KdsC, or 3-deoxy-D-manno-octulosonate 8-phosphate phosphatase, is a bacterial enzyme that helps supply the sugar Kdo for lipopolysaccharide synthesis. The site considered here comprised a short β-strand, its adjoining loops and neighbouring helices rich in charged residues.

The target sequence was: MRVERLPSPVRALICDFDGVLTDNRVIVREDGLESVVCDRSDGLGLQMVRDAGVAVGVLSKERNPVVAARCKKLGIECVQGIDDKLPKLRSWAERLGFGLDSVVYVGNDVNDVACIEASGCGVAVADAYEPALAAADFVLERRGGFGAVRELCDLILARRAQG

The starting design, a 73-residue minibinder, was: MKFRIAVIRFENGDLLVVVYDENGREIFTTSKFGEDSEPNPEVKEVEIYDVDVESEEELSRVVNELIREFLAQ

Predicted starting complex, target first:
């Protein structure tokens, strides 16, 4: 069962941004400004998980200000500009007072593999690329930017209800 | 390795940490927002730290200690 794969307890949910909270597409303007599309239900899910006492954040290689803007709207921590995510994920968990065994990480591509493998539960969205799919403990039924993170949030809440 | 770390505190309690390399290029940021954070909060203070570290791991530890220090205030 997918819920059984989650840590007991889940202390943090860390998400990649592009292709996880978005559909991995950008609207590129003639002036070079970019926009992305996020799923409202993902936002509600992240809020519910945070309200249950789980640390929630985004760990992104992307430097685009849209990442921080989305995180600011949601009131969640945001780390951007990271080429090598695993050392940063480790230091983030250490600052929060726990190990990676209590972390759920969700990603979609090669730059997520190390975090997926090292986390207590590594998760891939349905439309993730093969390296992330192969590394994940389980794969979500929904696609990135189409409720995948909300699906994971619901599983985390179900896990916490088990005790 | 030489970095410059800017720690920016906002009046609403938000925290932004920006790390620059020795050429002034932004390396990464850490942003800590509260629930329903204001769109454009006023800056309360900015602290600049010039550090020389042996690794990216040590850099991360320095950044984490600064975050802990400023959140404790």
């Amino acid at each position: 069962m997918r819920v059984e794969r989650l840590p007991s307890p889940v202390r943090a949910l860390i998400c990649d941004f592009d292709g996880v909270l978005t559909d991995n597409r950008v609207i590129v303007r003639e002036d070079g400004l970019e926009s992305v599309v996020c799923d409202r239900s993902d936002g509600l899910g992240l809020q519910m998980v945070r309200d249950a006492g789980v640390a929630v954040g985004v760990l992104s290689k992307e430097r685009n200000p849209v990442v921080a803007a989305r995180c600011k709207k949601l009131g969640i921590e945001c780390v951007q500009g990271i080429d090598d995510k695993l050392p940063k994920l480790r230091s983030w968990a250490e600052r929060l007072g726990f190990g990676l065994d209590s972390v759920v990480y969700v990603g979609n591509d090669v730059n997520d593999v190390a975090c997926i493998e090292a986390s207590g539960c590594g998760v891939a969205v349905a439309d993730a690329y093969e390296p992330a799919l192969a590394a994940a403990d389980f794969v979500l039924e929904r696609r990135g930017g189409f409720g995948a993170v909300r699906e994971l949030c619901d599983l985390i809440l179900a896990r916490r209800a088990q005790g | 390795m030489k970095f410059r770390i800017a720690v920016i505190r906002f009046e609403n309690g938000d925290l932004l940490v920006v790390v620059y390399d020795e050429n002034g290029r932004e390396i990464f940021t850490t942003s800590k927002f509260g629930e329903d954070s204001e769109p454009n909060p006023e800056v309360k203070e900015v602290e600049i730290y010039d550090v020389d570290v042996e690794s990216e791991e040590e850099l991360s530890r320095v950044v984490n200690e600064l975050i802990r220090e400023f959140l404790a205030q």

All structures and binding outcomes described here were computational predictions, and none was measured. Residues belong to the binder unless identified as the target's.

## Trial 1: positions 20, 26 and 31

The first trial combined Y to K at position 20, E to V at position 26 and S to N at position 31, in the second strand, a loop and the third strand, respectively. The starting design had no reliable placement on the target, so the original contacts were unknown. The variant ranked worse and was discarded. Its placement was also uncertain, leaving no structural explanation.

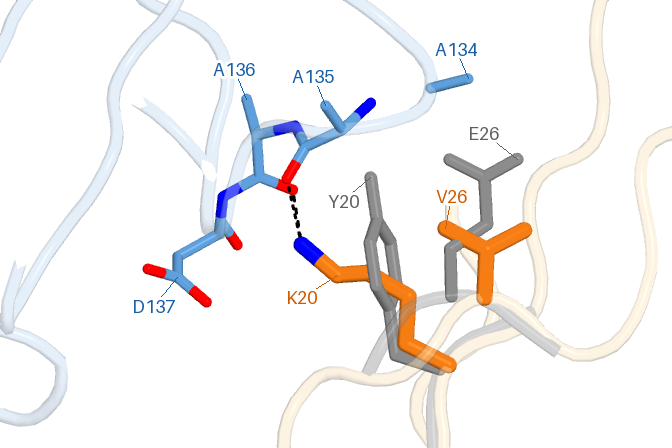
Y to K at position 20 and E to V at position 26 near target A134 to D137, with the old binder overlaid on the new pose (old side chains gray, new ones orange, target residues blue). In every panel, a dashed line is a polar contact in that particular model; the text follows the consensus of the predictions, so the two can differ.

## Trial 2: position 29

T to I at position 29 altered a third-strand residue whose contacts were likewise unknown. This too ranked worse than the start, which was retained. The model again failed to settle on a pose, so the result said little about the position.

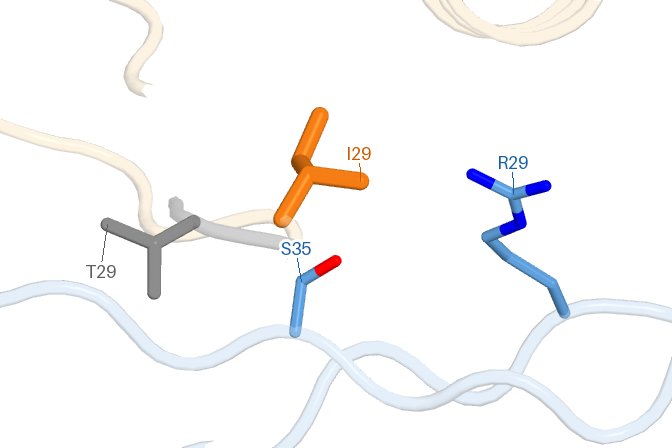
T to I at position 29 near target R29 and S35, with the old binder overlaid on the new pose.

## Trial 3: position 60

In the binder's helix, S to D at position 60 replaced a serine with no assignable partner. Predicted affinity rose sharply, making this the best design so far. The binder now had a defined pose, with D60 resting against target K88 and S91 and forming a salt bridge to the lysine. Pairing a carboxylate with that positive charge probably helped fix the binder in place.

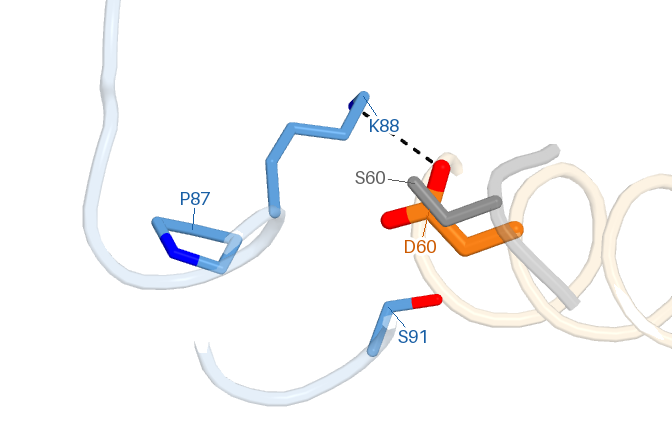
S to D at position 60, with target P87, K88 and S91.

## Trial 4: position 14

D to Y at position 14 replaced a second-strand aspartate that formed a salt bridge with target K72. The modelled interface deteriorated, and D14 was kept. The neutral tyrosine found no lasting partner, and T30 lost contact with target E77. These losses apparently outweighed new contacts from P39 and P41 to target K72.

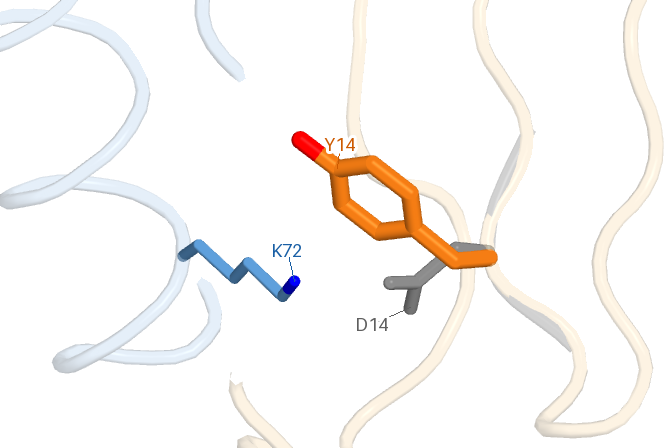
D to Y at position 14, with target K72.

## Trial 5: positions 30 and 32

Two third-strand substitutions came together, T to I at position 30 and K to H at position 32. T30 had lain against target E77 and V79, and K32 against target E77. The pair ranked better and was carried forward. I30 kept both contacts, while H32 only grazed target E77. Elsewhere, F33 reached target A68 and N64 hydrogen-bonded to target R95. Isoleucine favors strands and plausibly suited the nonpolar target V79, but neither substitution was tested alone.

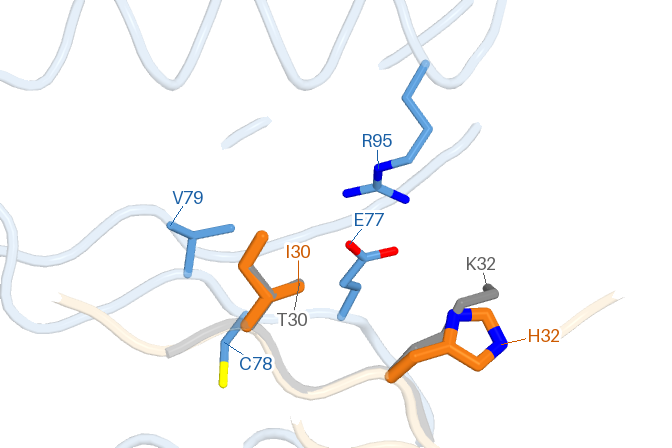
T to I at position 30 and K to H at position 32, with target E77, C78, V79 and R95.

## Trial 6: positions 28 and 31

F to G at position 28 was paired with S to F at position 31. F28 had leaned on target I82 and K88, and S31 shared a backbone hydrogen bond with target C78. Predicted affinity fell, and both were dropped. G28 merely brushed the target, whereas F31 kept the backbone bond and added contacts with target A68, C78 and Q80. D14, I27 and I30 also lost interactions. Removing the ring at 28 may have cost more than adding one at 31 returned.

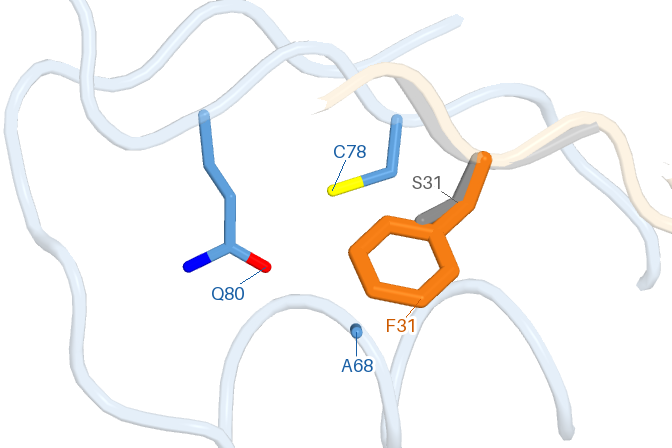
S to F at position 31, with target A68, C78 and Q80.

## Trial 7: position 37

S to Y at position 37 enlarged a loop residue that scarcely reached target K72. The modelled interface improved, giving a new best design so far. Y37 lay against target K72 and K73, probably because an aromatic ring can cover the hydrocarbon stems of lysines. E26 gained a salt bridge to target R63. At target K72, a hydrogen bond from the P39 backbone replaced one from E38, and the D14 salt bridge disappeared, suggesting that it was dispensable in this setting.

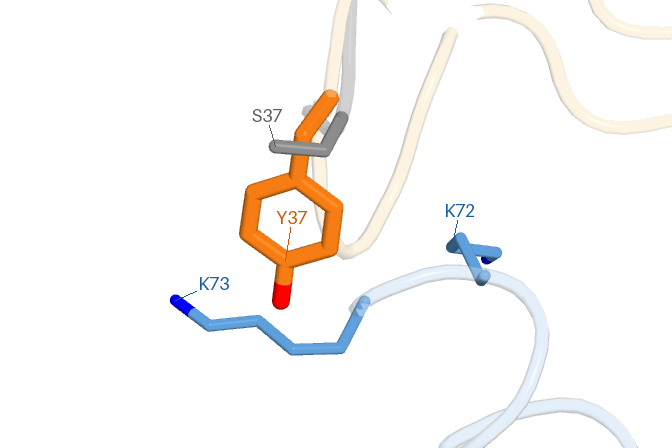
S to Y at position 37, with target K72 and K73.

## Trial 8: position 41

P to K at position 41 replaced a loop proline in marginal contact with target K72. The design ranked worse, so proline stayed. K41 made no persistent contact, and P39 lost its bond to target K72, although D14 regained its salt bridge and H32 bonded to target E77. Proline's rigidity may have held the loop in a useful shape.

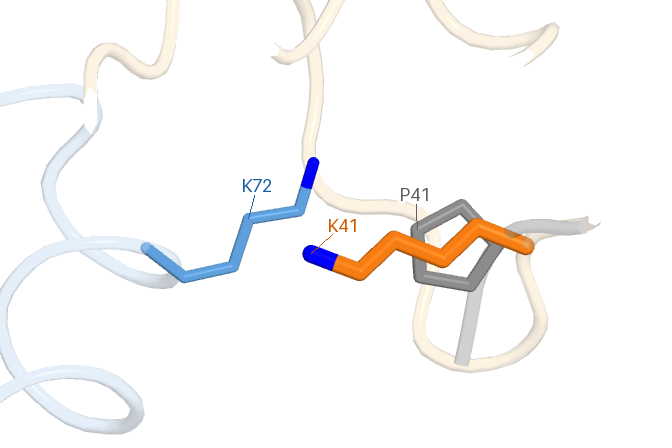
P to K at position 41, with target K72.

## Trial 9: positions 27, 33 and 38

This trial combined I to L at position 27, F to G at position 33 and E to Y at position 38. The I27 backbone had bonded to target R63, F33 had nestled among target A68, C71, K72 and G75, and E38 had skimmed target K72. Predicted affinity fell steeply, and the variant was rejected. L27 and Y38 preserved the earlier contacts, but G33 held none, and E26 lost its salt bridge. Loss of the phenyl ring was the likeliest cause, though it was not isolated here.

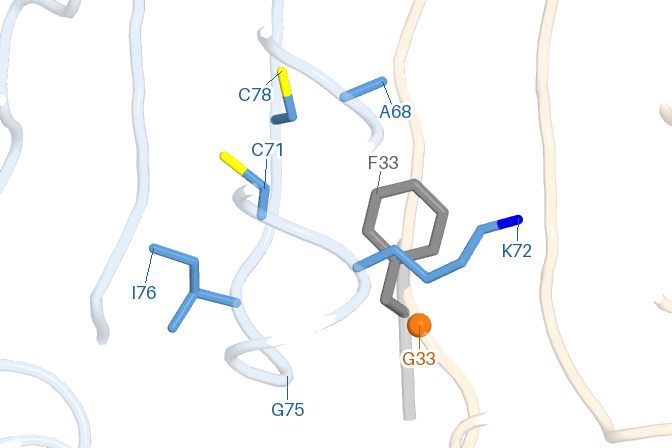
F to G at position 33, with target A68, C71, K72 and G75.

## Trial 10: positions 31 and 33

S to K at position 31 and F to E at position 33 changed the serine bonded to target C78 and the ring seated beside target C71. The modelled interface deteriorated severely, and neither was kept. K31 retained the backbone bond but brought positive charge near target K72. E33 contacted target K72 and G75 but no longer target A68 or C71. Both repulsion and lost nonpolar contact could have contributed.

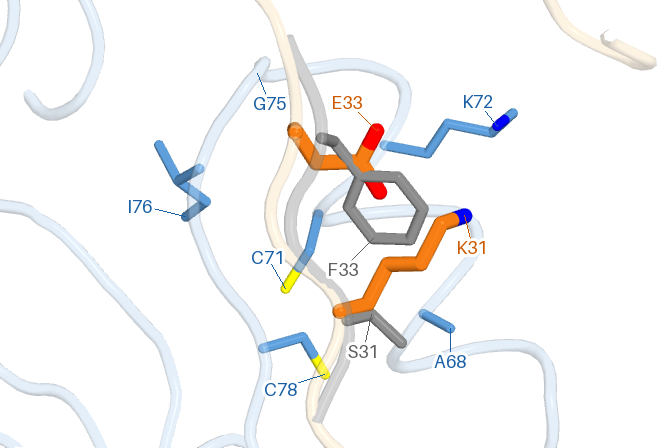
S to K at position 31 and F to E at position 33, with target A68, C71, K72, G75 and C78.

## Trial 11: position 29

T to I at position 29 was tried again, now with T29 hydrogen-bonded to target Q80, backbone to backbone. The ranking was essentially unchanged, and threonine remained. I29 made the same bond, and E35 gained a salt bridge to target R50. A main-chain interaction presumably tolerated either β-branched side chain.

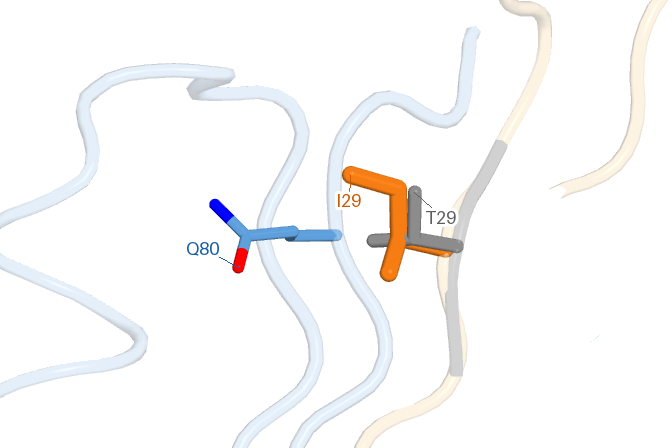
T to I at position 29, with target Q80.

## Trial 12: position 33

F to L at position 33 altered only the loop residue that contacted target A68, C71, K72 and G75. The variant ranked far worse and was set aside. L33 lost all those partners and met target E77 instead. Hydrophobicity alone therefore seemed insufficient: together with the glycine and glutamate variants, this suggested a need for the large, flat ring.

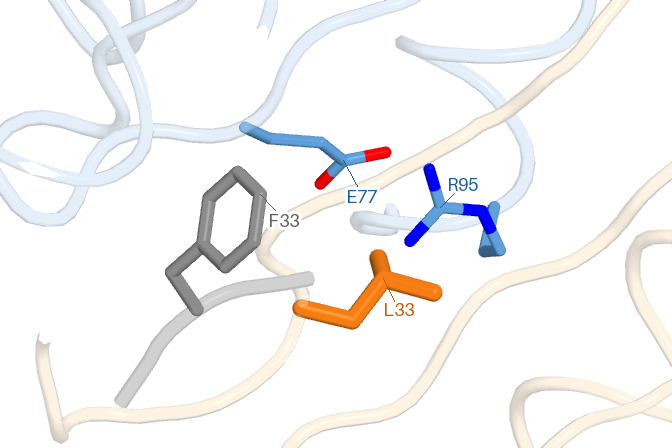
F to L at position 33 near target E77 and R95, with the old binder overlaid on the new pose.

## Trial 13: positions 16, 27 and 32

L to V at position 16 accompanied I to L at position 27 and H to K at position 32. L16 had no stable target contact, the I27 backbone bonded to target R63, and H32 lightly touched target E77. Predicted affinity rose, and all three entered the best design so far. The restored K32 formed a salt bridge with target E77, despite lying near the positive target R95. V16 remained out of contact, L27 only skirted target R63 and G81, and the contacts of E26 with target R63 and I30 with target E77 lapsed. The new charge pair offered a plausible explanation, but its contribution could not be separated.

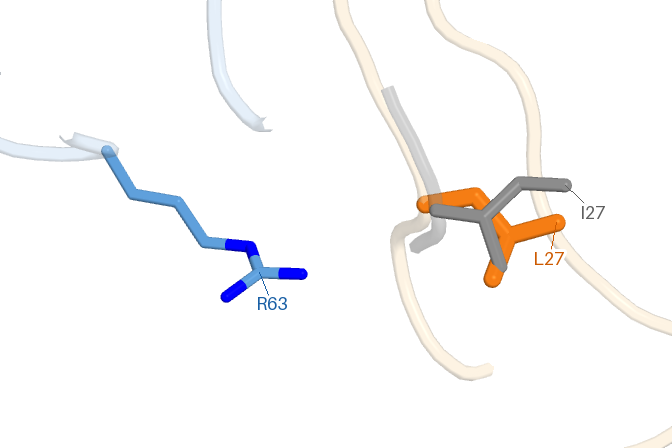
I to L at position 27, with target R63.

## Trial 14: position 38

E to G at position 38 removed the side chain of a loop residue that hardly met target K72. The design ranked worse, so glutamate was retained. G38 was similarly peripheral, but Y37 and P39 both lost their hold on target K72. Glycine's flexibility may have loosened the loop.

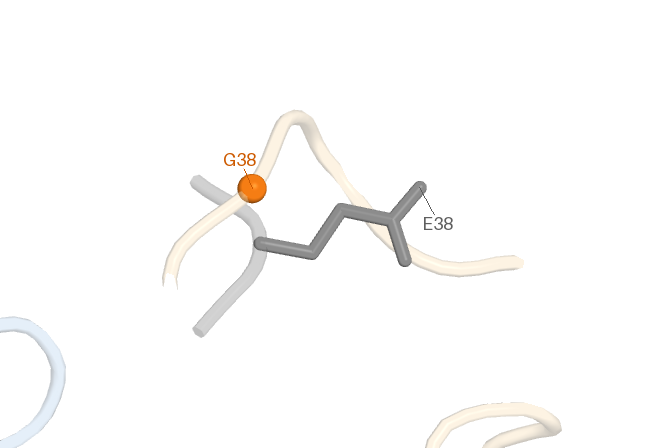
E to G at position 38, with no target residue close enough to show.

## Trial 15: positions 31 and 49

S to Y at position 31 was combined with Y to F at position 49. S31 had its backbone bond to target C78, while Y49, in the fourth strand, had no regular partner. The modelled interface deteriorated, and the pair was discarded. Y31 kept the bond and pressed against target A68, C78 and Q80, binder R68 reached target R95, and F49 stayed clear. The added contacts did not explain the decline, though bulk at 31 may have been unfavorable.

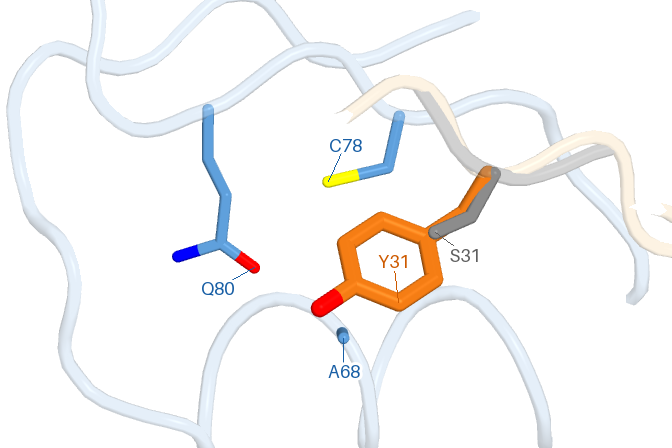
S to Y at position 31, with target A68, C78 and Q80.

## Trial 16: position 26

E to Q at position 26 neutralized a loop residue in faint contact with target R63. Predicted affinity held roughly steady, and the substitution was not adopted. Q26 bonded to target R63 through its backbone, and charge here seemed to matter little.

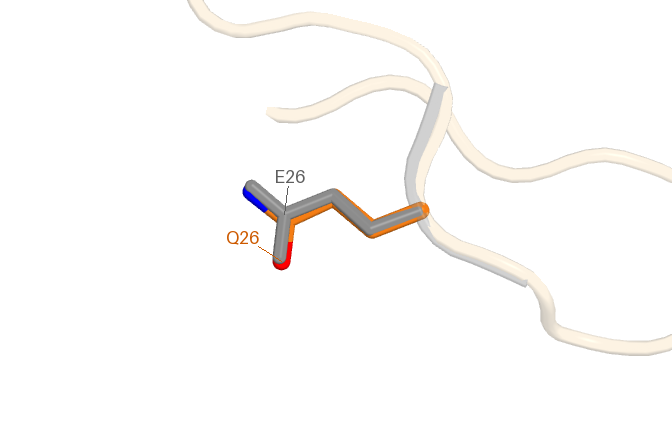
E to Q at position 26, with no target residue close enough to show.

## The final design and the target's preferences

The best design overall came from trial 13 and ranked far better than the start, with a confidently predicted interface. It carried V16, L27, I30, Y37 and D60, with position 32 returned to lysine.

Its sequence was: MKFRIAVIRFENGDLVVVVYDENGRELFTISKFGEDYEPNPEVKEVEIYDVDVESEEELDRVVNELIREFLAQ

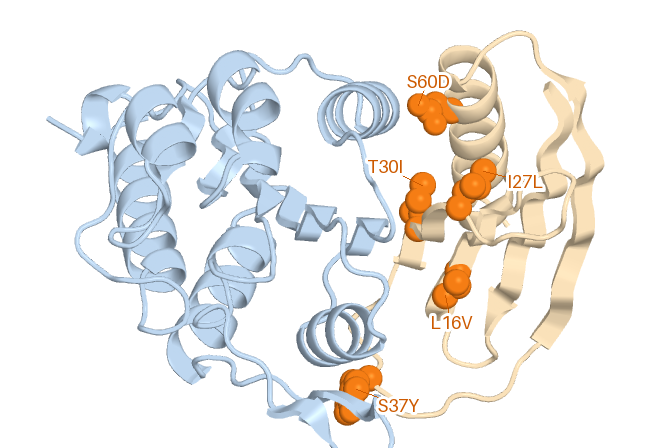
The whole final complex, with the target pale blue, the binder pale orange and side chains that differ from the start as orange spheres.

The predictions favored a binder strand paired with the target's, through backbone bonds from T29 and S31 to target Q80 and C78. Along it, the best design placed F28 against target G81, I82 and K88, a nonpolar I30 against target V79 and a positive K32 beside target E77, although these side chains were never tested singly. The clearest preferences were for phenylalanine at 33 against target A68, C71, K72 and G75, aspartate at 60 opposite target K88, and tyrosine at 37 over target K72 and K73. N64 and I67 extended the helix contact to target R95.

The predictions disfavored replacing the ring at 33, even with leucine, and disturbing the loop with glycine at 38 or lysine at 41. Tyrosine in place of D14 also ranked worse. Every variant with a larger residue at 31 lost ground, always alongside other substitutions, so a small side chain remained the safer choice there.